# Nanobody mutations at the interface with a DUF4248 domain-containing protein

The target was a bacterial DUF4248 domain-containing protein.

Target sequence: MPDEDFKIRSYGFQELAQLYLPHIQPRSASIRLRAWIDRSPELSQKLENLGLLKGCRILTPEMVREIVKVVGKP

Starting nanobody, numbered sequentially along the chain: QVQLVESGGGSAQPGGSLRLSCAVSGSISRIYTMGWFRQAPGKQRELVARIRSFNDSTNYADSVKGRFTISRDNGWNTVYLQSNSLKPEDSAVYYCNVFGELAGTDDDEDYWGQGTQVTVSS

Co-folded model of the target and the binder:
């Protein structure tokens, strides 16, 4: 693995969204990442089971791993 | 069981172009991302470009943005890097990368090609 590749760790929701979408405003990036998650009911359910509630701004490493398995690495 | 074979490397003049290709074969059941990394002598390997199978969204290193374009075929059997306006600083070994799931497992892994040399004369 290259040293400069994406790493699984805790992220702010907006922080992760900006890694996926670095060229749009942070608020818009968050809206887009939420929409991608909502596109996958399976991912949405897994994240809810891991404790992701509406309004949560922090993603645990486990939540990040599940997002990456569906959406791919930023 | 998984093979990634790069092609299209070689020498170029400054301002020139090269098109890199990477053929993916073997028992991958799901591809999550494909990408290109590069490593120059004495430097760490760095991400150049990535494309995601979920929605075809992409990311580029700042140093190549506007000059390089990542793309893929319809079946996700090949990923390309169109490298335009080449600079001596782009000289490196370029590696194809696939992040995906091996058929018959639940394991997600990174798979790597052997690399192809790109040399841009100074």
């Amino acid at each position: 693995m290259p040293d400069e590749d994406f790493k699984i760790r805790s992220y702010g929701f907006q922080e992760l969204a900006q890694l996926y979408l670095p060229h749009i405003q942070p608020r818009s990036a968050s809206i887009r990442l939420r929409a991608w998650i909502d596109r996958s009911p399976e991912l949405s359910q897994k994240l809810e089971n891991l404790g992701l509630l509406k309004g949560c701004r922090i993603l645990t490493p486990e939540m990040v791993r599940e997002i990456v398995k569906v959406v791919g690495k930023p | 069981q998984v093979q990634l074979v790069e092609s299209g490397g070689g020498s170029a003049q400054p301002g020139g172009s090269l098109r890199l290709s990477c053929a993916v074969s073997g028992s991958i059941s799901r591809i999550y991302t494909m990408g290109w990394f590069r490593q120059a002598p004495g430097k760490q390997r760095e991400l150049v470009a990535r494309i995601r199978s979920f929605n075809d969204s992409t990311n580029y290193a700042d140093s190549v943005k506007g000059r390089f374009t990542i793309s893929r075929d319809n079946g996700w059997n090949t990923v390309y890097l169109q490298s335009n306006s080449l600079k001596p600083e782009d000289s490196a070994v370029y590696y194809c990368n696939v992040f995906g799931e091996l058929a018959g497992t639940d394991d997600d892994e990174d798979y790597w090609g052997q690399g192809t040399q790109v040399t841009v004369s100074s």

All structures and effects reported here were computed rather than measured, and real binding may differ.

## CDR2 beside target Trp36 and Arg39

The starting nanobody served as the initial baseline. N55M replaced its CDR2 residue Asn55, which only grazed target Trp36 and Arg39. The binder with N55M was predicted to bind less avidly than the baseline. Met55 found no lasting partner, and binder Asn59 lost its hydrogen bond to the backbone of target Leu19. Binder Thr33 also traded packing against target Gly72 and Lys73 for a hydrogen bond to the Lys73 backbone. The methionine may have unsettled the loop while adding nothing itself.

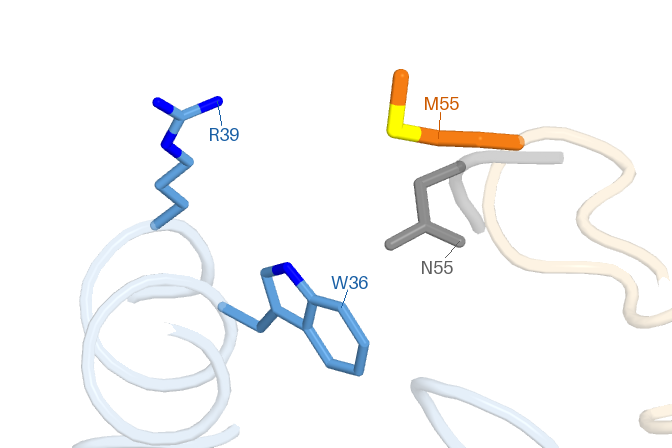
N55M near target Trp36 and Arg39, with the old side chain in gray, the new one in orange and target residues in blue. Dashes in these pictures mark polar contacts in a single prediction; some don't hold up in repeat predictions, and the text doesn't count them.

F54W enlarged binder Phe54, which lay against target Trp36, Arg39, Val70 and Val71 and hydrogen-bonded to Arg39 through its backbone. For this variant, predicted affinity fell sharply relative to the baseline. The model could not place it reliably on the target. A largely hydrophobic site that accommodated a phenyl ring was probably a poor fit for the bulkier indole.

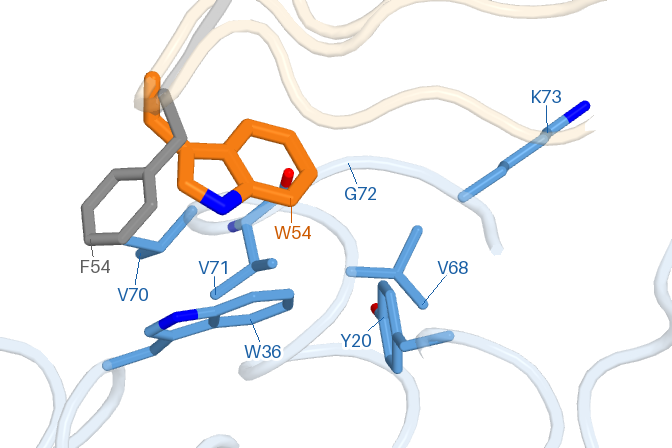
F54W laid onto the earlier design's pose, near target Tyr20, Trp36, Val70 and Val71.

## CDR1 and the aspartates of CDR3

The next design combined Y32H and D108A. Binder Tyr32 in CDR1 and Asp108 in CDR3 both rested against target Lys69, and Asp108 also formed a salt bridge with target Arg65. The pair was expected to improve binding, and the design became the baseline. His32 stayed against Lys69 and added a hydrogen bond to its backbone, whereas Ala108 made no persistent contact. Binder Thr33 exchanged its packing on target Gly72 and Lys73 for a hydrogen bond to the Lys73 backbone, and binder Phe37 lost touch with target Pro2. The salt bridge was apparently dispensable here, but neither mutation could be credited separately.

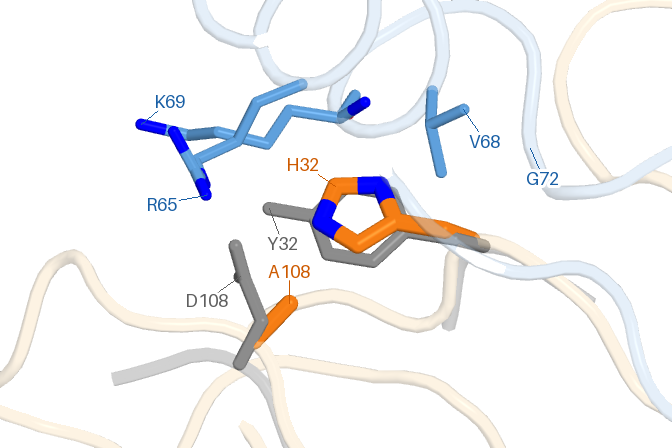
Y32H and D108A with target Arg65, Val68, Lys69 and Gly72.

D110W replaced binder Asp110, which formed a salt bridge with target Lys73 while sitting near the like charge of target Asp5. The model indicated that this binder should bind far less avidly than the baseline. No dependable complex emerged. Losing the partner of Lys73, introducing a large ring, or both probably outweighed any relief of repulsion from Asp5.

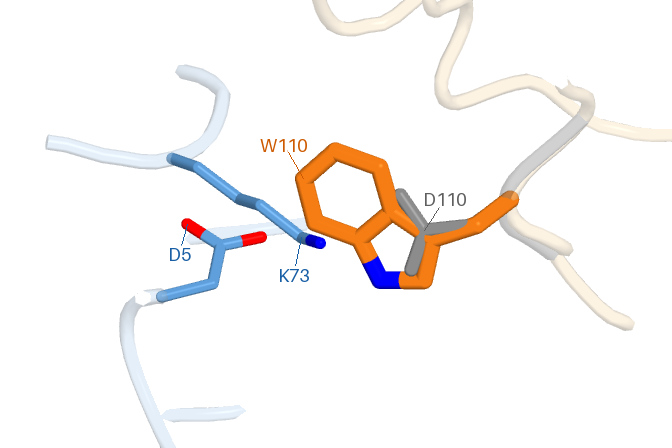
D110W laid onto the earlier design's pose, beside target Asp5 and Lys73.

## CDR2 and Phe99 against the target's hydrophobic residues

S57Y placed an aromatic ring at binder Ser57, a CDR2 residue in contact with target Trp36. Computed affinity dropped steeply relative to the baseline. The variant's position on the target was uncertain. Tyrosine can stack with tryptophan, but the space beside Trp36 may have admitted only a small side chain.

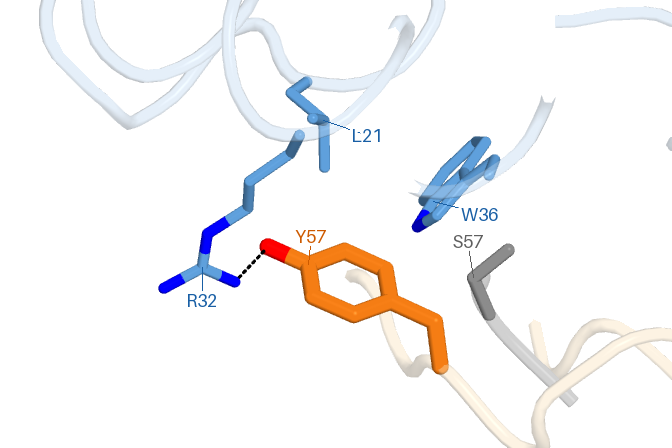
S57Y with target Leu21, Arg32 and Trp36.

R52G removed the side chain of binder Arg52, which lay along target Tyr20, Val71 and Gly72 and hydrogen-bonded to the backbone of Lys73. The mutation was expected to weaken binding greatly. The model settled on no clear arrangement of the two proteins. Glycine offered neither the packing surface nor the side-chain hydrogen-bond donors of arginine, which likely accounted for the loss.

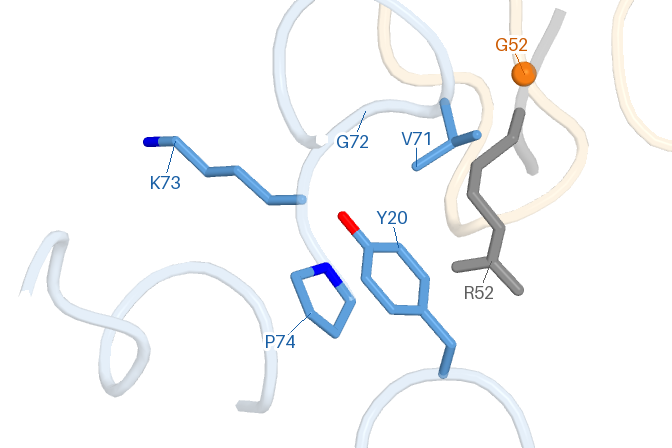
R52G with target Tyr20, Val71, Gly72 and Lys73.

F99I exchanged binder Phe99, a CDR3 residue touching target Val68 and Lys73, for a branched aliphatic residue. The resulting binder was predicted to bind much less avidly than the baseline. It could not be docked with confidence. Hydrophobicity alone seemed insufficient, perhaps because a flat ring covered the valine and the lysine's hydrocarbon chain better than the shorter isoleucine could.

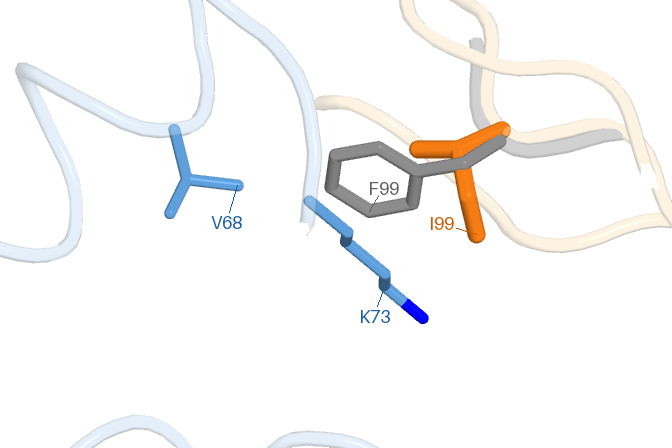
F99I laid onto the earlier design's pose, next to target Val68 and Lys73.

R52N put a short, neutral amide in place of binder Arg52 and its contacts with target Tyr20 and Val71 through Lys73. For this variant, modelled affinity fell far below that of the baseline. Its binding geometry was unresolved. Asparagine can donate hydrogen bonds, but it probably lacked the reach to span these residues.

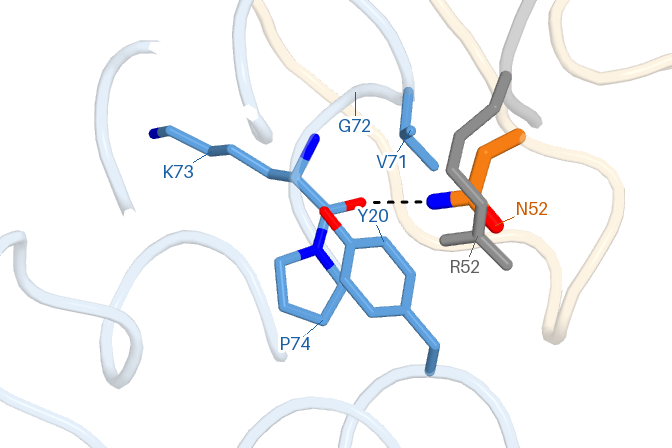
R52N with target Tyr20, Val71, Gly72 and Lys73.

F54P substituted proline for binder Phe54, which in this baseline still contacted target Trp36, Arg39, Val70 and Val71. A large loss of binding was expected. The model gave no trustworthy placement. Proline would cover less of the site and could distort the loop. Together with F54W, this suggested that the site was selective for the size and shape of phenylalanine.

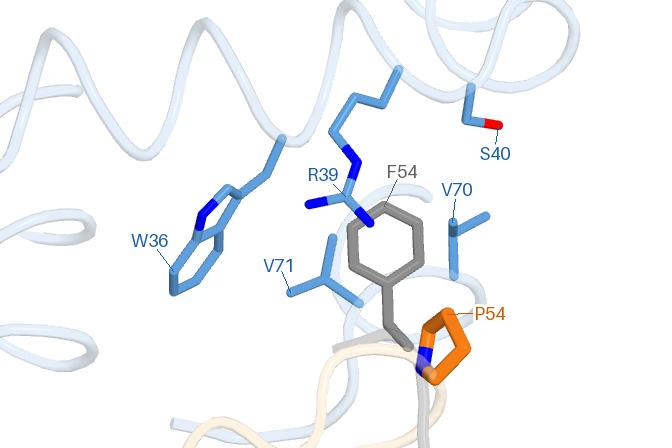
F54P laid onto the earlier design's pose, near target Trp36, Arg39, Val70 and Val71.

R52K kept a long, positively charged side chain where binder Arg52 met target Tyr20, Val71, Gly72 and the Lys73 backbone. By prediction, this binder should bind far less avidly than the baseline. It too lacked a well-defined bound state. Charge was therefore unlikely to be enough, and the flat guanidinium group of arginine, able to both stack and donate hydrogen bonds, appeared to matter.

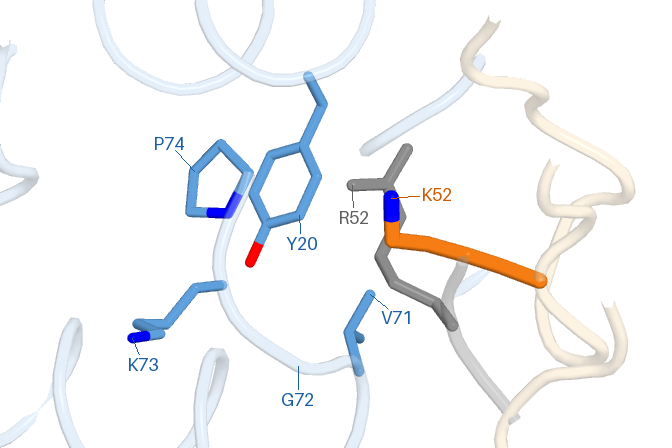
R52K with target Tyr20, Val71, Gly72 and Lys73.

R52E reversed the charge of binder Arg52, the residue bridging target Tyr20 and the Lys73 backbone. Predicted affinity fell markedly relative to the baseline. No convincing complex was found. A carboxylate cannot donate a hydrogen bond to a backbone carbonyl, and as with lysine, the missing guanidinium was a plausible cause.

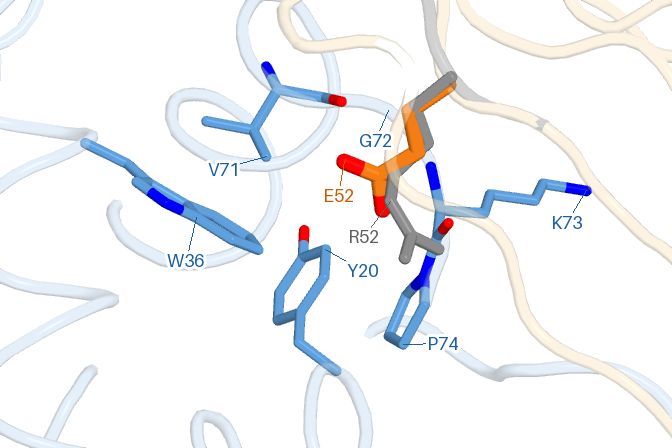
R52E laid onto the earlier design's pose, near target Tyr20, Val71, Gly72 and Lys73.

## CDR1, CDR2 and CDR3 along the target's C-terminal segment

H32M replaced binder His32, which touched target Lys69 and hydrogen-bonded to its backbone. The mutation was expected to improve binding, and it was carried into the baseline. Met32 kept the packing but not the hydrogen bond. Instead, binder Arg30 bonded to the Lys69 backbone, and the backbone of binder Asp106 also gained a hydrogen bond to Lys69. The flexible methionine may have suited the lysine's hydrocarbon chain while letting its neighbors supply the polar contacts.

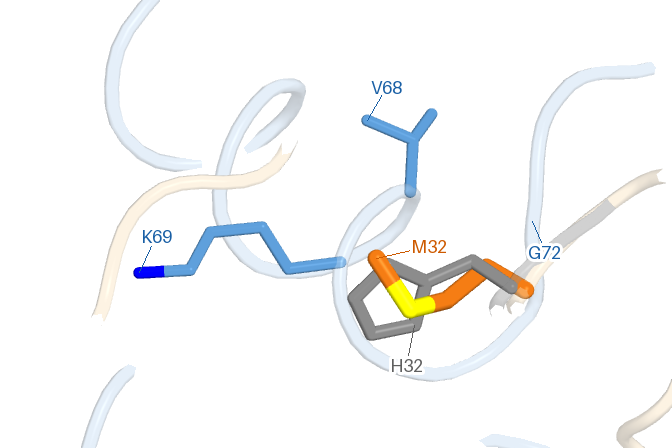
H32M with target Val68, Lys69 and Gly72.

T33D introduced a negative charge at binder Thr33, which hydrogen-bonded to the backbone of target Lys73. The binder with T33D was predicted to bind much less avidly than the baseline. The model could not position it with any certainty. Although Lys73 is positively charged, the contact here was with its backbone, and aspartate probably failed to replace the threonine hydroxyl as a donor.

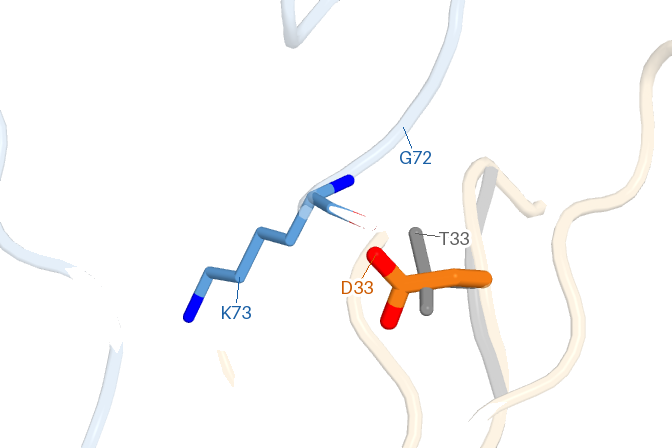
T33D laid onto the earlier design's pose, beside target Gly72 and Lys73.

Another design paired R52W with E101D. Binder Arg52 contacted target Tyr20 and Val71 through Lys73, while binder Glu101 in CDR3 only brushed target Lys69. For the double variant, computed affinity fell sharply relative to the baseline. No reliable bound structure resulted. The earlier losses at position 52 pointed to R52W, although this design could not separate the mutations.

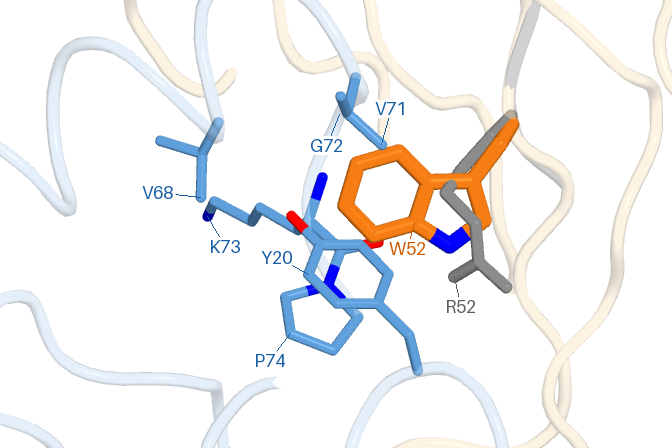
R52W laid onto the earlier design's pose, near target Tyr20, Val68, Val71, Gly72 and Lys73.

R52W was then made alone, again displacing binder Arg52 from target Tyr20, Val71, Gly72 and the Lys73 backbone. It was expected to weaken binding severely. The placement was again indeterminate, so R52W was sufficient to explain the preceding result, and the effect of E101D remained unknown. The rigid indole, though flat, presumably could not reproduce the reach and hydrogen bonding of arginine.

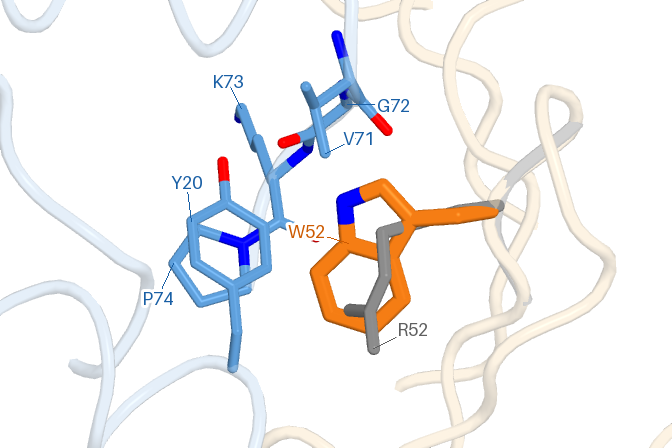
R52W laid onto the earlier design's pose, near target Tyr20, Val71, Gly72 and Lys73.

R50L replaced binder Arg50 in CDR2. This arginine formed a salt bridge with target Asp5, hydrogen-bonded to the backbone of Pro74 and lay against Lys73 despite their like charges. The model indicated that the leucine variant should bind far less avidly than the baseline. It adopted no credible binding mode. Leucine could make neither polar interaction, which likely cost more than removing the repulsion gained.

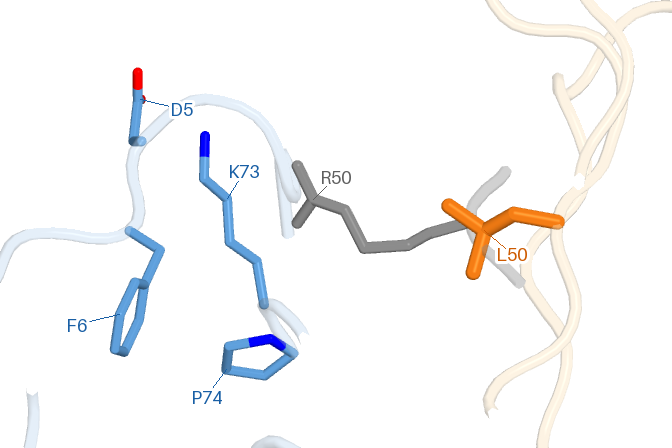
R50L with target Asp5, Phe6, Lys73 and Pro74.

M32L and F99Y were made together, at binder Met32 against target Lys69 and binder Phe99 against target Val68 and Lys73. Predicted affinity stayed about level, and the baseline was retained. Leu32 and Tyr99 kept the same partners. Binder Thr33 reverted from its hydrogen bond to packing against target Gly72 and Lys73, and binder Asp106 lost its backbone bond to Lys69. Both mutations seemed tolerated, consistent with a need for an aromatic ring at position 99, although opposing effects could have cancelled.

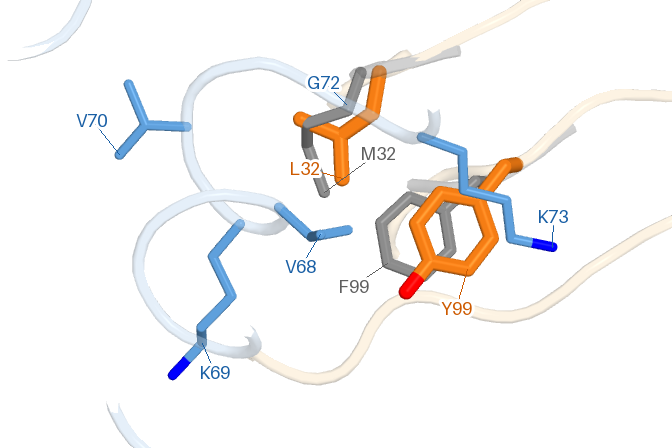
M32L and F99Y with target Val68, Lys69, Gly72 and Lys73.

T33N placed an amide at binder Thr33, whose contact was the hydrogen bond to the backbone of target Lys73. The mutation was expected to improve binding, and it was adopted. Asn33 kept that bond while also fitting against target Gly72 and Lys73, a combination threonine had not achieved. Binder Asn59 additionally came into contact with target Pro74. Because the similarly shaped aspartate had fared so poorly, a neutral side chain able to donate a hydrogen bond appeared to be the important feature.

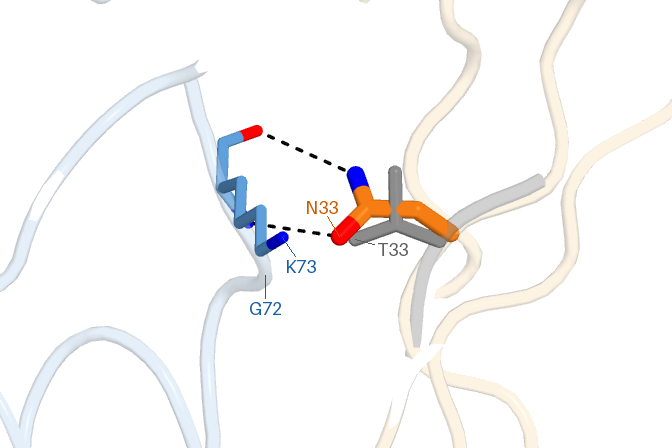
T33N with target Gly72 and Lys73.

## The complex as a whole

The best design carried Y32M (reached through histidine), T33N and D108A. It was predicted to bind far better than the starting nanobody, and its interface was modelled with confidence. In this complex, binder Met32 rested against target Gly72, while binder Arg30 held the backbone of target Lys69.

Final sequence: QVQLVESGGGSAQPGGSLRLSCAVSGSISRIMNMGWFRQAPGKQRELVARIRSFNDSTNYADSVKGRFTISRDNGWNTVYLQSNSLKPEDSAVYYCNVFGELAGTDDAEDYWGQGTQVTVSS

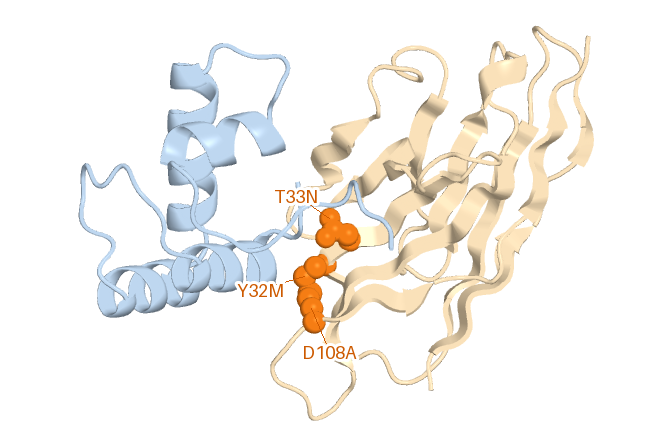
The whole final complex, with the target in pale blue, the binder in pale orange and side chains that differ from the start as orange spheres.

## What the target favored in a binder

The predictions favored a binder that gripped the target's C-terminal segment, from Val68 to Pro74, with close packing and hydrogen bonds to its backbone. Binder positions 50, 52, 54, 99 and 110 appeared to carry the interface. Position 52 favored arginine over every alternative tried, and position 54 favored phenylalanine against target Trp36, Arg39, Val70 and Val71. Position 99 favored an aromatic ring over target Val68 and Lys73. Binder Arg50 and Asp110 supplied complementary charges for target Asp5 and Lys73, respectively, though each was tested with only one replacement.

The room for predicted gains lay mainly in CDR1. Position 33 favored a neutral hydrogen-bond donor, with asparagine preferred to threonine, and position 32 favored a flexible hydrophobic residue such as methionine, with leucine apparently tolerated. The salt bridge from binder position 108 did not appear necessary.

The predictions argued against added bulk at binder positions 54, 57 and 110, proline at 54, methionine at 55 and a negative charge at 33. They also disfavored leucine at 50 and even the seemingly conservative mutations R52K and F99I.